Mutating a nanobody against a helix-turn-helix domain

The target is a helix-turn-helix domain from Eubacteriales.

Target sequence: MPNLKLKAERELKAVNQSEVAKYLGISPNTYWSKENGKTEFTISEAKKLAEYFGVSVMELFFNNLDNNKLTM

Starting nanobody, numbered sequentially rather than by an antibody scheme: DVQLVESGGGLVQPGGSLRLSCAASGFTDTIIEMGWFRQAPGKEREFIGSIIVGSGRTFYAVSEKGRFTISRDNSKNTLYLQMNSLRPEDTAVYYCAAVADRGGRLAAYWGQGTLVTVSS

A model of the two together, with the target as the first chain:
């Protein structure tokens, strides 16, 4: 599932996926996969993105997260 | 695994106040951030704000108007949401959430939610 909040933040900052990928030290294809929810960001990557966009990790990642990790 | 249990929801008059609590237990992962979301009927879940475990730094959504305050009691591992000057538009299910470090990966935990109804 695509991370719509992350995409919105990237578009607001007027940067493309390649620029964010470079900031993280990963390939554009790897970034595309993670932004579209095909693979997961590491905690280190999530923290870097939160700093890059000026929001908390929670705000950036949790509004669209898979319910399979819900607390019982 | 982390377990989150909200309490304190209920019916409140416009202009009133309410304090929500969220008890966290089951610490198989390191919790790094805790926060609150809400979901009004027919709407998408909305971030309210969060607090970083350790530093105590808080974040609030850009749309937040300063009526809500997030705090955490480290000794009891309990997160709070103080809501003041409540309005009918604040009617929603309020969810506690946590971000945890699970072996270098991001893990998300959600509570079951507590209903807040603001109505005359």
């Amino acid at each position: 599932m695509p991370n719509l909040k992350l995409k919105a933040e990237r578009e607001l900052k007027a940067v493309n996926q390649s620029e964010v990928a470079k900031y993280l030290g990963i390939s554009p294809n790897t970034y595309w996969s993670k932004e579209n929810g095909k693979t997961e960001f590491t905690i280190s990557e999530a923290k870097k993105l939160a700093e890059y966009f000026g929001v908390s990790v929670m705000e950036l990642f949790f509004n669209n997260l898979d319910n399979n990790k819900l607390t019982m | 695994d982390v377990q989150l249990v909200e309490s304190g929801g209920g019916l409140v008059q416009p202009g009133g106040s309410l304090r929500l609590s969220c008890a966290a237990s089951g610490f198989t992962d390191t919790i790094i951030e805790m926060g609150w979301f809400r979901q009004a009927p027919g709407k998408e879940r909305e971030f309210i704000g969060s607090i970083i475990v350790g530093s105590g730094r808080t974040f609030y959504a850009v749309s937040e108007k300063g009526r809500f305050t997030i705090s955490r009691d480290n000794s009891k591992n309990t997160l709070y949401l103080q809501m003041n000057s409540l309005r009918p538009e604040d009617t929603a299910v309020y969810y506690c959430a946590a971000v945890a470090d699970r072996g270098g990966r991001l893990a998300a935990y959600w509570g079951q939610g507590t209903l807040v109804t603001v109505s005359s």

All structures here are computed, so every effect on binding is a prediction and not a measurement.

1. Val99, in the binder's CDR3 loop, rests against Met58 and Phe62 of the target. What does V99K do to the starting design? Prediction: The mutation is expected to hurt, and the starting design remains the current lead. Lysine keeps both contacts and also reaches target Phe61, but it probably pays a price for bringing a charge among these hydrophobic side chains.

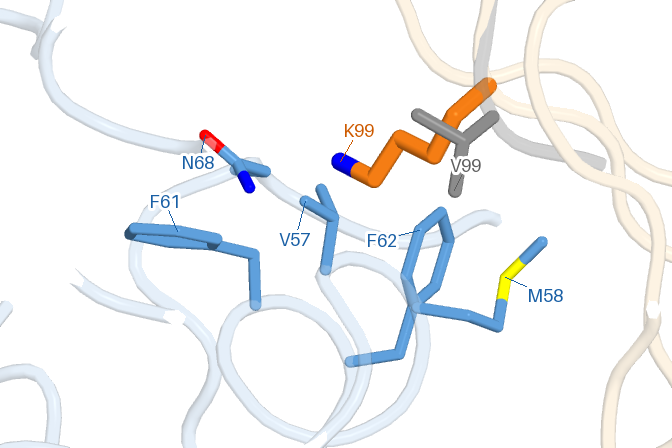
V99K beside target Met58, Phe61 and Phe62, with the old side chain in gray, the new one in orange and target residues in blue. Dashes in these pictures mark polar contacts in a single prediction; the discussion ignores those that don't recur across predictions.

2. Binder Arg105, also in CDR3, only grazes target Glu40 and Ile43. How does R105H fare? Prediction: It is predicted to be tolerated, with no gain, and is not kept. Histidine skims the same residues, so the exchange seems to replace one marginal contact with another.

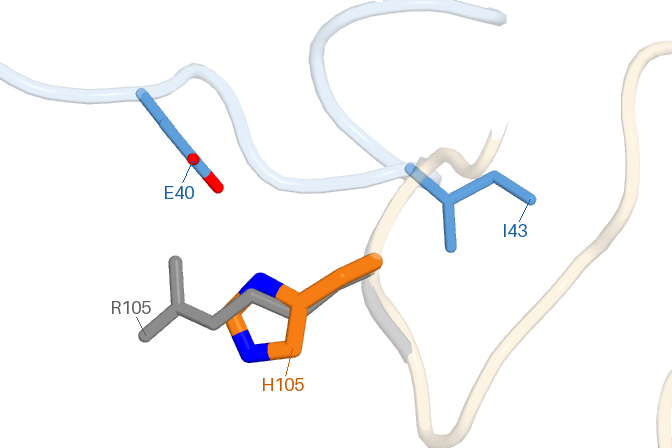
R105H near target Glu40 and Ile43.

3. Binder Ile52, in CDR2, has no lasting contact with the target, while Val99 meets target Met58 and Phe62. What comes of I52D+V99L? Prediction: This mutant is a better predicted binder and becomes the current lead. Asp52 likewise finds no steady partner, and Leu99 adds target Val57. The nanobody also shifts, bringing its Leu106 and Ala108 against target Leu65. Broader hydrophobic packing may explain the gain, but neither mutation can be credited alone.

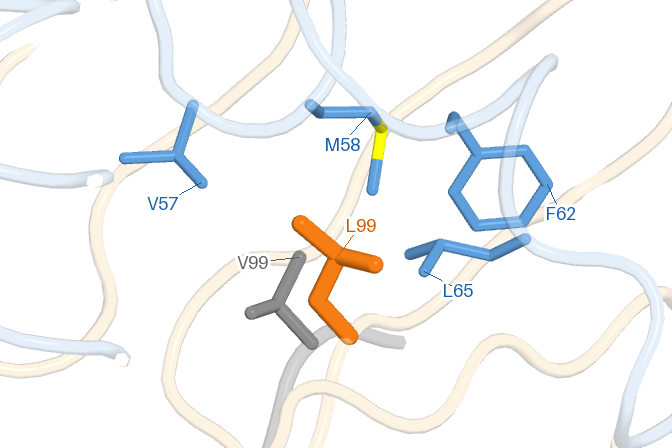
V99L among target Val57, Met58, Phe62 and Leu65.

4. Leu106 in the binder's CDR3 now lies against target Ile43, Val57 and Leu65. How does this patch respond to L106Y? Prediction: The mutation is predicted to be damaging, so leucine stays. Tyrosine hydrogen-bonds to the backbone of target Ile43 and touches Ile43, Ala46 and Val57, but no longer Leu65. A rigid ring may fit here less well than a branched aliphatic chain.

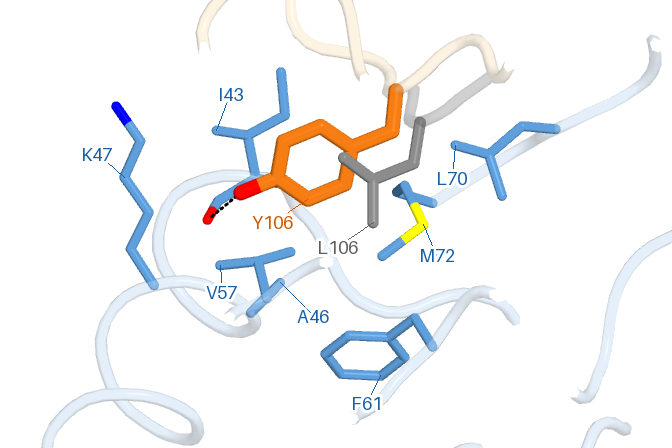
L106Y with target Ile43, Ala46, Val57 and Phe61.

5. Binder Gly35, in CDR1, scarcely reaches target Met58, and Tyr109, in CDR3, leans on target Asn68. What is the effect of G35V+Y109S? Prediction: The pair is expected to hurt badly and is dropped. Val35 presses against Met58, while Ser109 has no steady contact. The nanobody moves, and although its Arg45 gains a hydrogen bond to the target Phe62 backbone, its Phe37, Ser50 and Ala97 all lose Met58. Crowding by valine, loss of the tyrosine or both could be responsible.

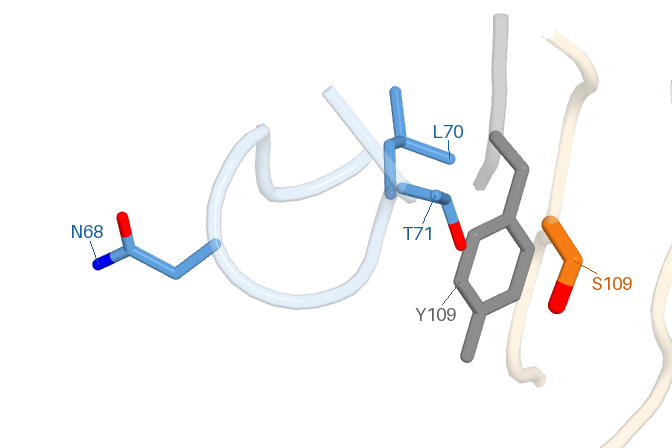
Y109S near target Asn68, Leu70 and Thr71.

6. Binder Leu106 still touches target Ile43, Val57 and Leu65. What happens with L106W? Prediction: The result is a poorer predicted binder, and the current lead stands. Tryptophan hydrogen-bonds to the backbone of target Phe41 and meets Ile43, Ala46, Val57 and Phe61. However, binder Ser50 and Leu99 lose target Met58, and binder Ala97 loses target Phe62. The large ring appears to gain its contacts at the expense of packing elsewhere.

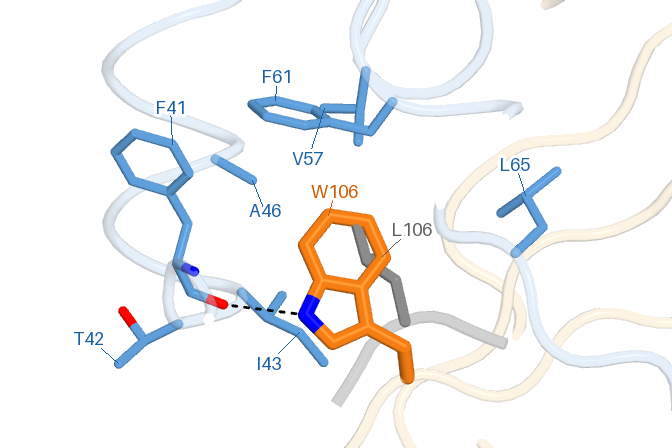
L106W with target Phe41, Ile43, Ala46, Val57 and Phe61.

7. Ala108, in the binder's CDR3, sits against target Phe62 and Leu65. What follows when A108G removes its methyl group? Prediction: The mutation is predicted to be advantageous and joins the current lead. Gly108 forms a backbone-to-backbone hydrogen bond with target Lys69. Binder Gln3 now touches target Met72 and bonds to its backbone, and the backbone of binder Leu4 bonds to target Thr71. Glycine's small size and flexibility probably let the target's C-terminal tail settle along the nanobody.

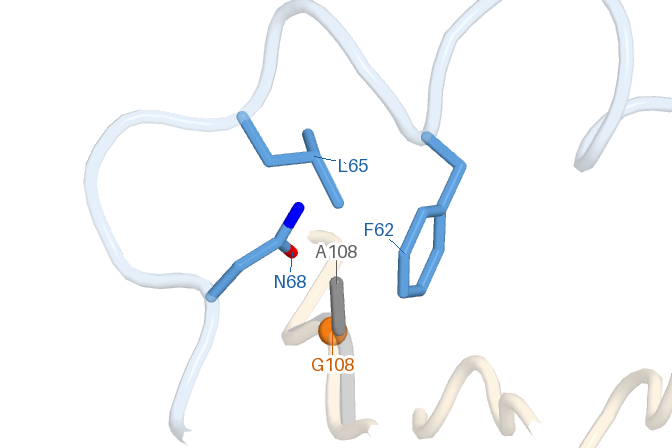
A108G beside target Phe62, Leu65 and Asn68.

8. Binder Leu99 contacts target Val57, Met58 and Phe62. Where does L99V, a return to the starting residue, leave the design? Prediction: It is expected neither to help nor to hurt, and Leu99 is retained. Valine gives up Val57 but holds Met58 and Phe62. Either aliphatic residue seems to suit this site, which cautions against attributing the gain in mutant 3 to leucine alone.

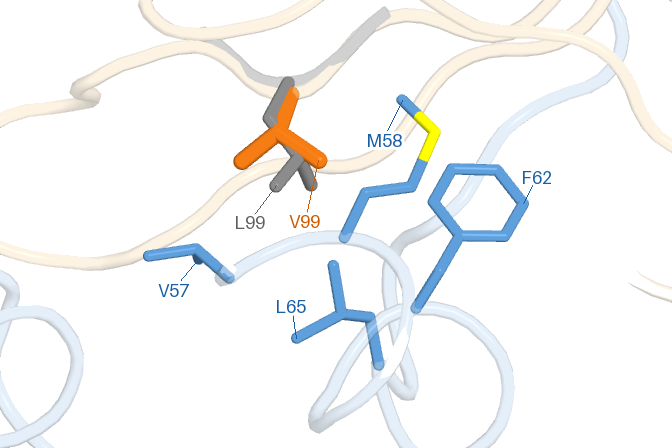
L99V among target Val57, Met58, Phe62 and Leu65.

9. Binder Ala107, in CDR3, makes only glancing contact with target Leu65 and Asn67. What does A107V bring? Prediction: Valine is predicted to be tolerated, without an advantage, so alanine remains. The larger side chain still only brushes those residues, suggesting that this position contributes little packing.

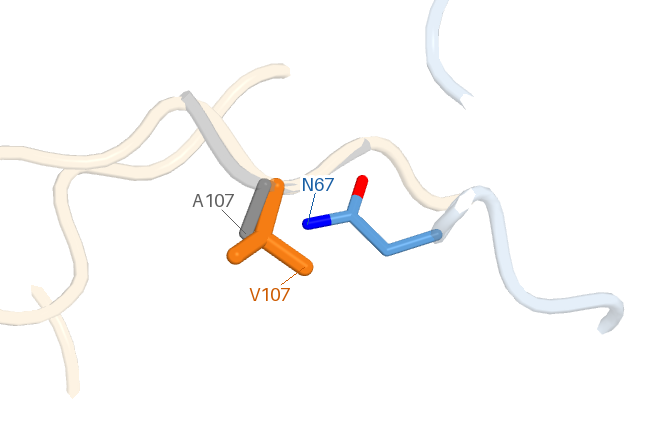
A107V near target Asn67.

10. With binder Leu99 set against target Val57, Met58 and Phe62, how does L99Y compare? Prediction: This mutant is a far poorer predicted binder and is set aside. Tyrosine keeps Val57 and Phe62 and reaches target Ile43, but loses Met58. Hydrogen bonds from binder Leu4, Glu33 and Arg45 to target Thr71, Val57 and Asn63, respectively, also disappear. A bulky ring with a polar tip probably disturbs the fit well beyond its own site.

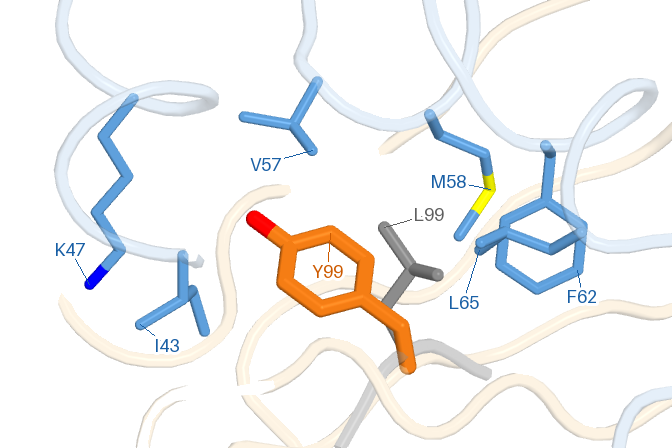
L99Y with target Ile43, Val57, Met58 and Phe62.

11. L99F puts a ring without a hydroxyl where the binder's leucine meets target Val57, Met58 and Phe62. What is the result? Prediction: It is expected to hurt, though less than tyrosine, and leucine stays. Phenylalanine keeps those contacts and adds target Phe61, but binder Glu33 and Gly108 lose their hydrogen bonds to the backbones of target Val57 and Lys69. Bulk itself therefore seems to be a problem at this position.

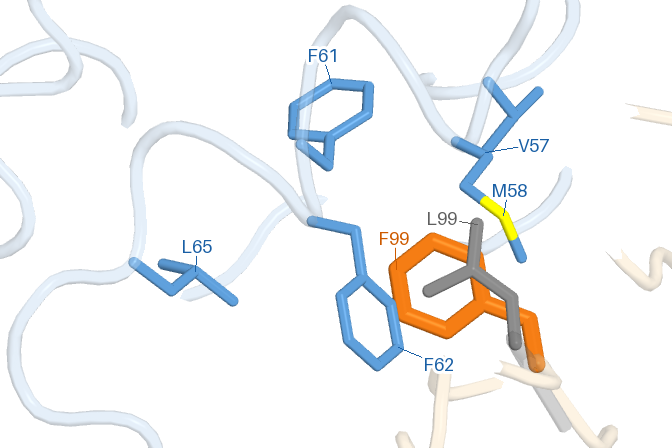
L99F among target Val57, Met58, Phe61 and Phe62.

12. In the current lead, binder Arg105 forms a salt bridge with target Glu40. How does R105A affect the design? Prediction: The mutation is predicted to be tolerated, but brings no benefit and is not adopted. Alanine loses the bridge and only grazes target Ile43. The ion pair may be worth little, as is common when water competes for both charges.

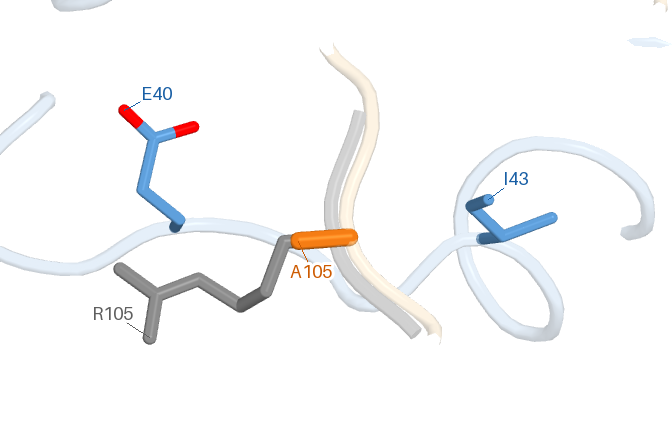
R105A near target Glu40 and Ile43.

13. Binder Ala98, in CDR3, has only faint contact with target Met58 and Phe62. What does the much larger side chain of A98Y do? Prediction: The mutant is a comparable predicted binder, and the current lead is unchanged. Tyrosine engages those residues no more than alanine does, so its ring probably lies away from the target. Elsewhere, hydrogen bonds are both gained and lost.

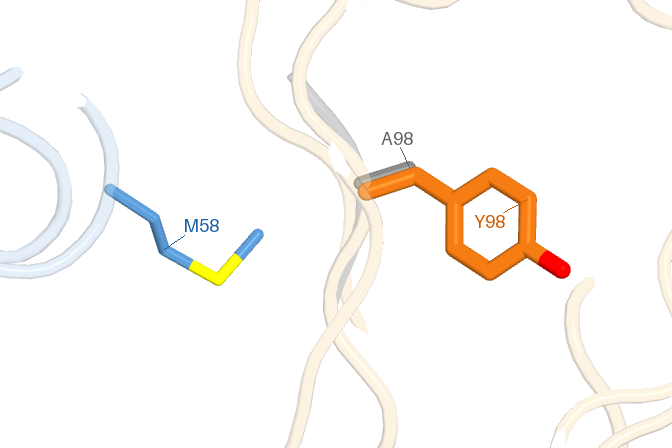
A98Y near target Met58.

14. The backbone of binder Gly108 hydrogen-bonds to that of target Lys69. What is the consequence of G108K? Prediction: Lysine is predicted to be damaging, and glycine is kept. The new residue bonds to the backbone of target Phe61 and lies against Phe62 and Leu65, but the Lys69 bond goes. So do those from binder Gln3, Leu4 and Arg45 to target Met72, Thr71 and Asn63. As with alanine, a side chain here seems to obstruct the target's tail.

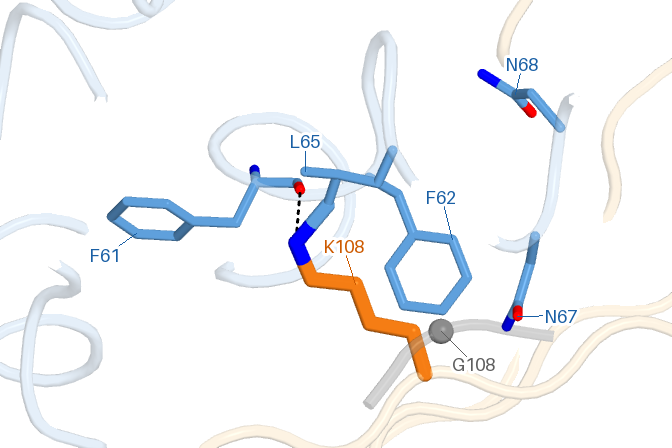
G108K beside target Phe61, Phe62 and Leu65.

15. Binder Arg105 is still paired with target Glu40. How does the design respond to R105Y? Prediction: The mutation is expected to help, and this mutant becomes the current lead. Tyrosine trades the salt bridge for packing along target Glu40, Phe41 and Thr42, while binder Ile32 gains contact with target Ile43. Its broad ring probably covers this loop in a way that histidine and alanine do not.

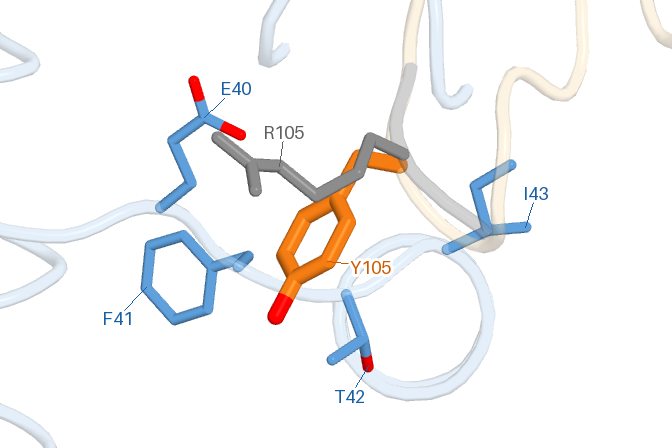
R105Y with target Glu40, Phe41, Thr42 and Ile43.

16. Phe59, in the binder's CDR2, rests on target Val55 and Ser56. What happens when F59T replaces it with a small polar residue? Prediction: Threonine is predicted to be tolerated, though it is not carried forward. It keeps Ser56 and lets go of Val55, which suggests that the ring's extra reach adds little.

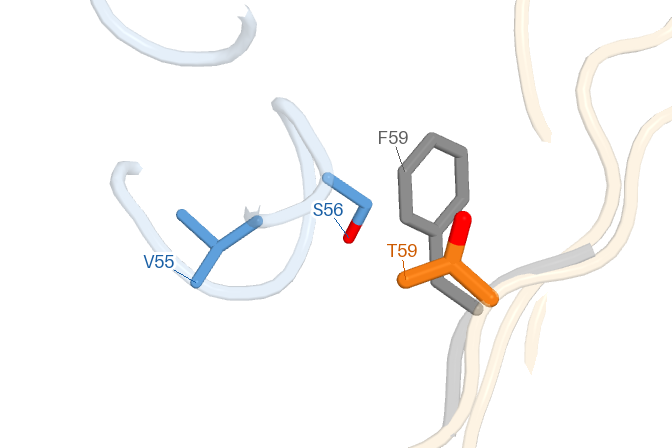
F59T beside target Val55 and Ser56.

17. Binder Glu33, in CDR1, hydrogen-bonds to target Ser56 and the Met58 backbone, and also lies against Met58. How does E33I turn out? Prediction: This mutant is a similar predicted binder, so glutamate stays. Isoleucine cannot make those side-chain hydrogen bonds, but it contacts target Val57 and Met58, and binder Phe47 picks up target Ser56. The new packing may offset the lost polar contacts.

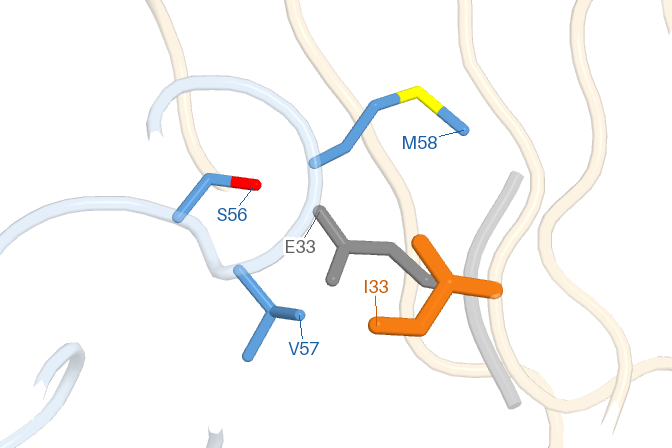
E33I with target Ser56, Val57 and Met58.

18. Ala97, at the base of the binder's CDR3, touches target Met58 and Phe62. What should we expect of A97Y? Prediction: It is expected to make little difference and is not retained. Tyrosine keeps both contacts and adds packing and a hydrogen bond with target Asn68. Meanwhile, binder Arg45 loses its bond to target Asn63 and binder Leu99 loses Phe62, so gains and losses may cancel.

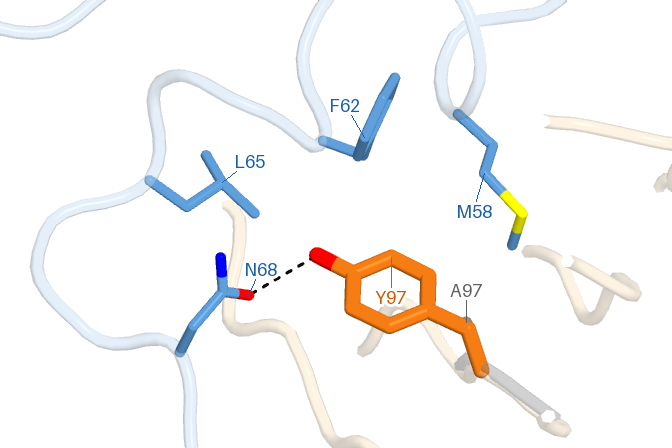
A97Y among target Met58, Phe62, Leu65 and Asn68.

19. Binder Ser50, in CDR2, hydrogen-bonds to target Ser56 and touches Met58. What does S50R do? Prediction: The mutation is predicted to be severely damaging and is discarded. Arginine touches both residues but lacks the hydrogen bond, and binder Glu33 loses its own bond to Ser56. The long, charged chain probably disrupts a compact polar arrangement that serine fits.

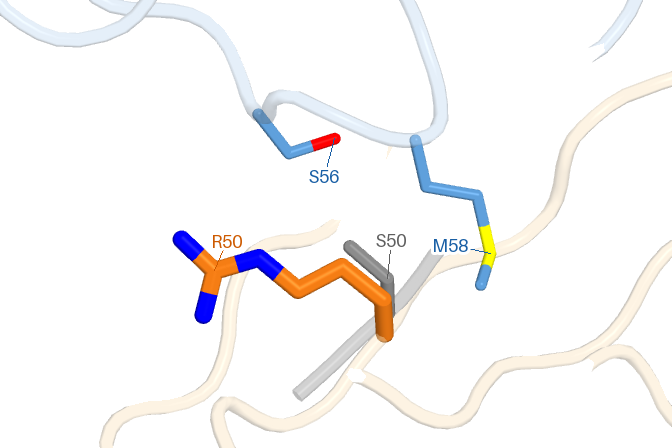
S50R beside target Ser56 and Met58.

The best design overall is mutant 15, which carries I52D+V99L+R105Y+A108G and is a far better predicted binder than the starting nanobody. Its interface is modeled with confidence.

Final sequence: DVQLVESGGGLVQPGGSLRLSCAASGFTDTIIEMGWFRQAPGKEREFIGSIDVGSGRTFYAVSEKGRFTISRDNSKNTLYLQMNSLRPEDTAVYYCAALADRGGYLAGYWGQGTLVTVSS

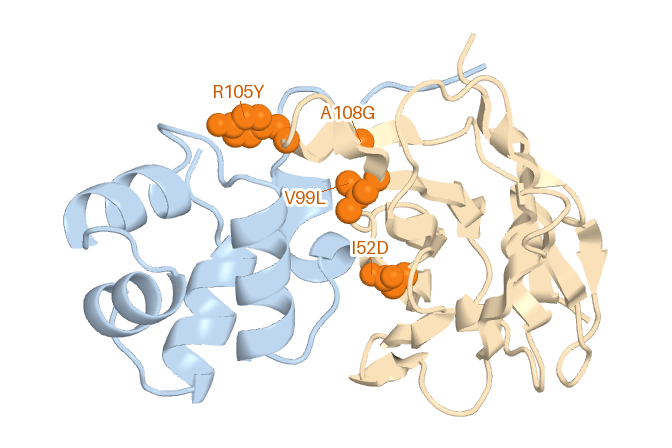
The final complex, with the target in pale blue, the binder in pale orange and the side chains that differ from the start as orange spheres.

The predictions favor a binder that covers the target's hydrophobic helical surface, especially Ile43, Val57, Met58 and Phe62, without crowding it. Binder positions 99 and 106 do best with aliphatic side chains: leucine or valine at 99, and leucine at 106. The binder's framework residues Phe37, Phe47 and Trp110 complete this packing, although no mutant tests them.

Around that core, the models favor glycine at binder position 108, where the backbone pairs with the target's tail, and tyrosine at 105, against the target loop from Glu40 to Thr42. Small, polar serine suits binder position 50, opposite target Ser56. Binder positions 33, 59, 97, 98 and 107 accept the replacements tried without a predicted gain.

The predictions argue against aromatic rings at binder positions 99 and 106, lysine at 99 or 108, arginine at 50, and the combination G35V+Y109S. Several of these add a local contact while costing others, so a side chain is best judged by what happens across the whole interface.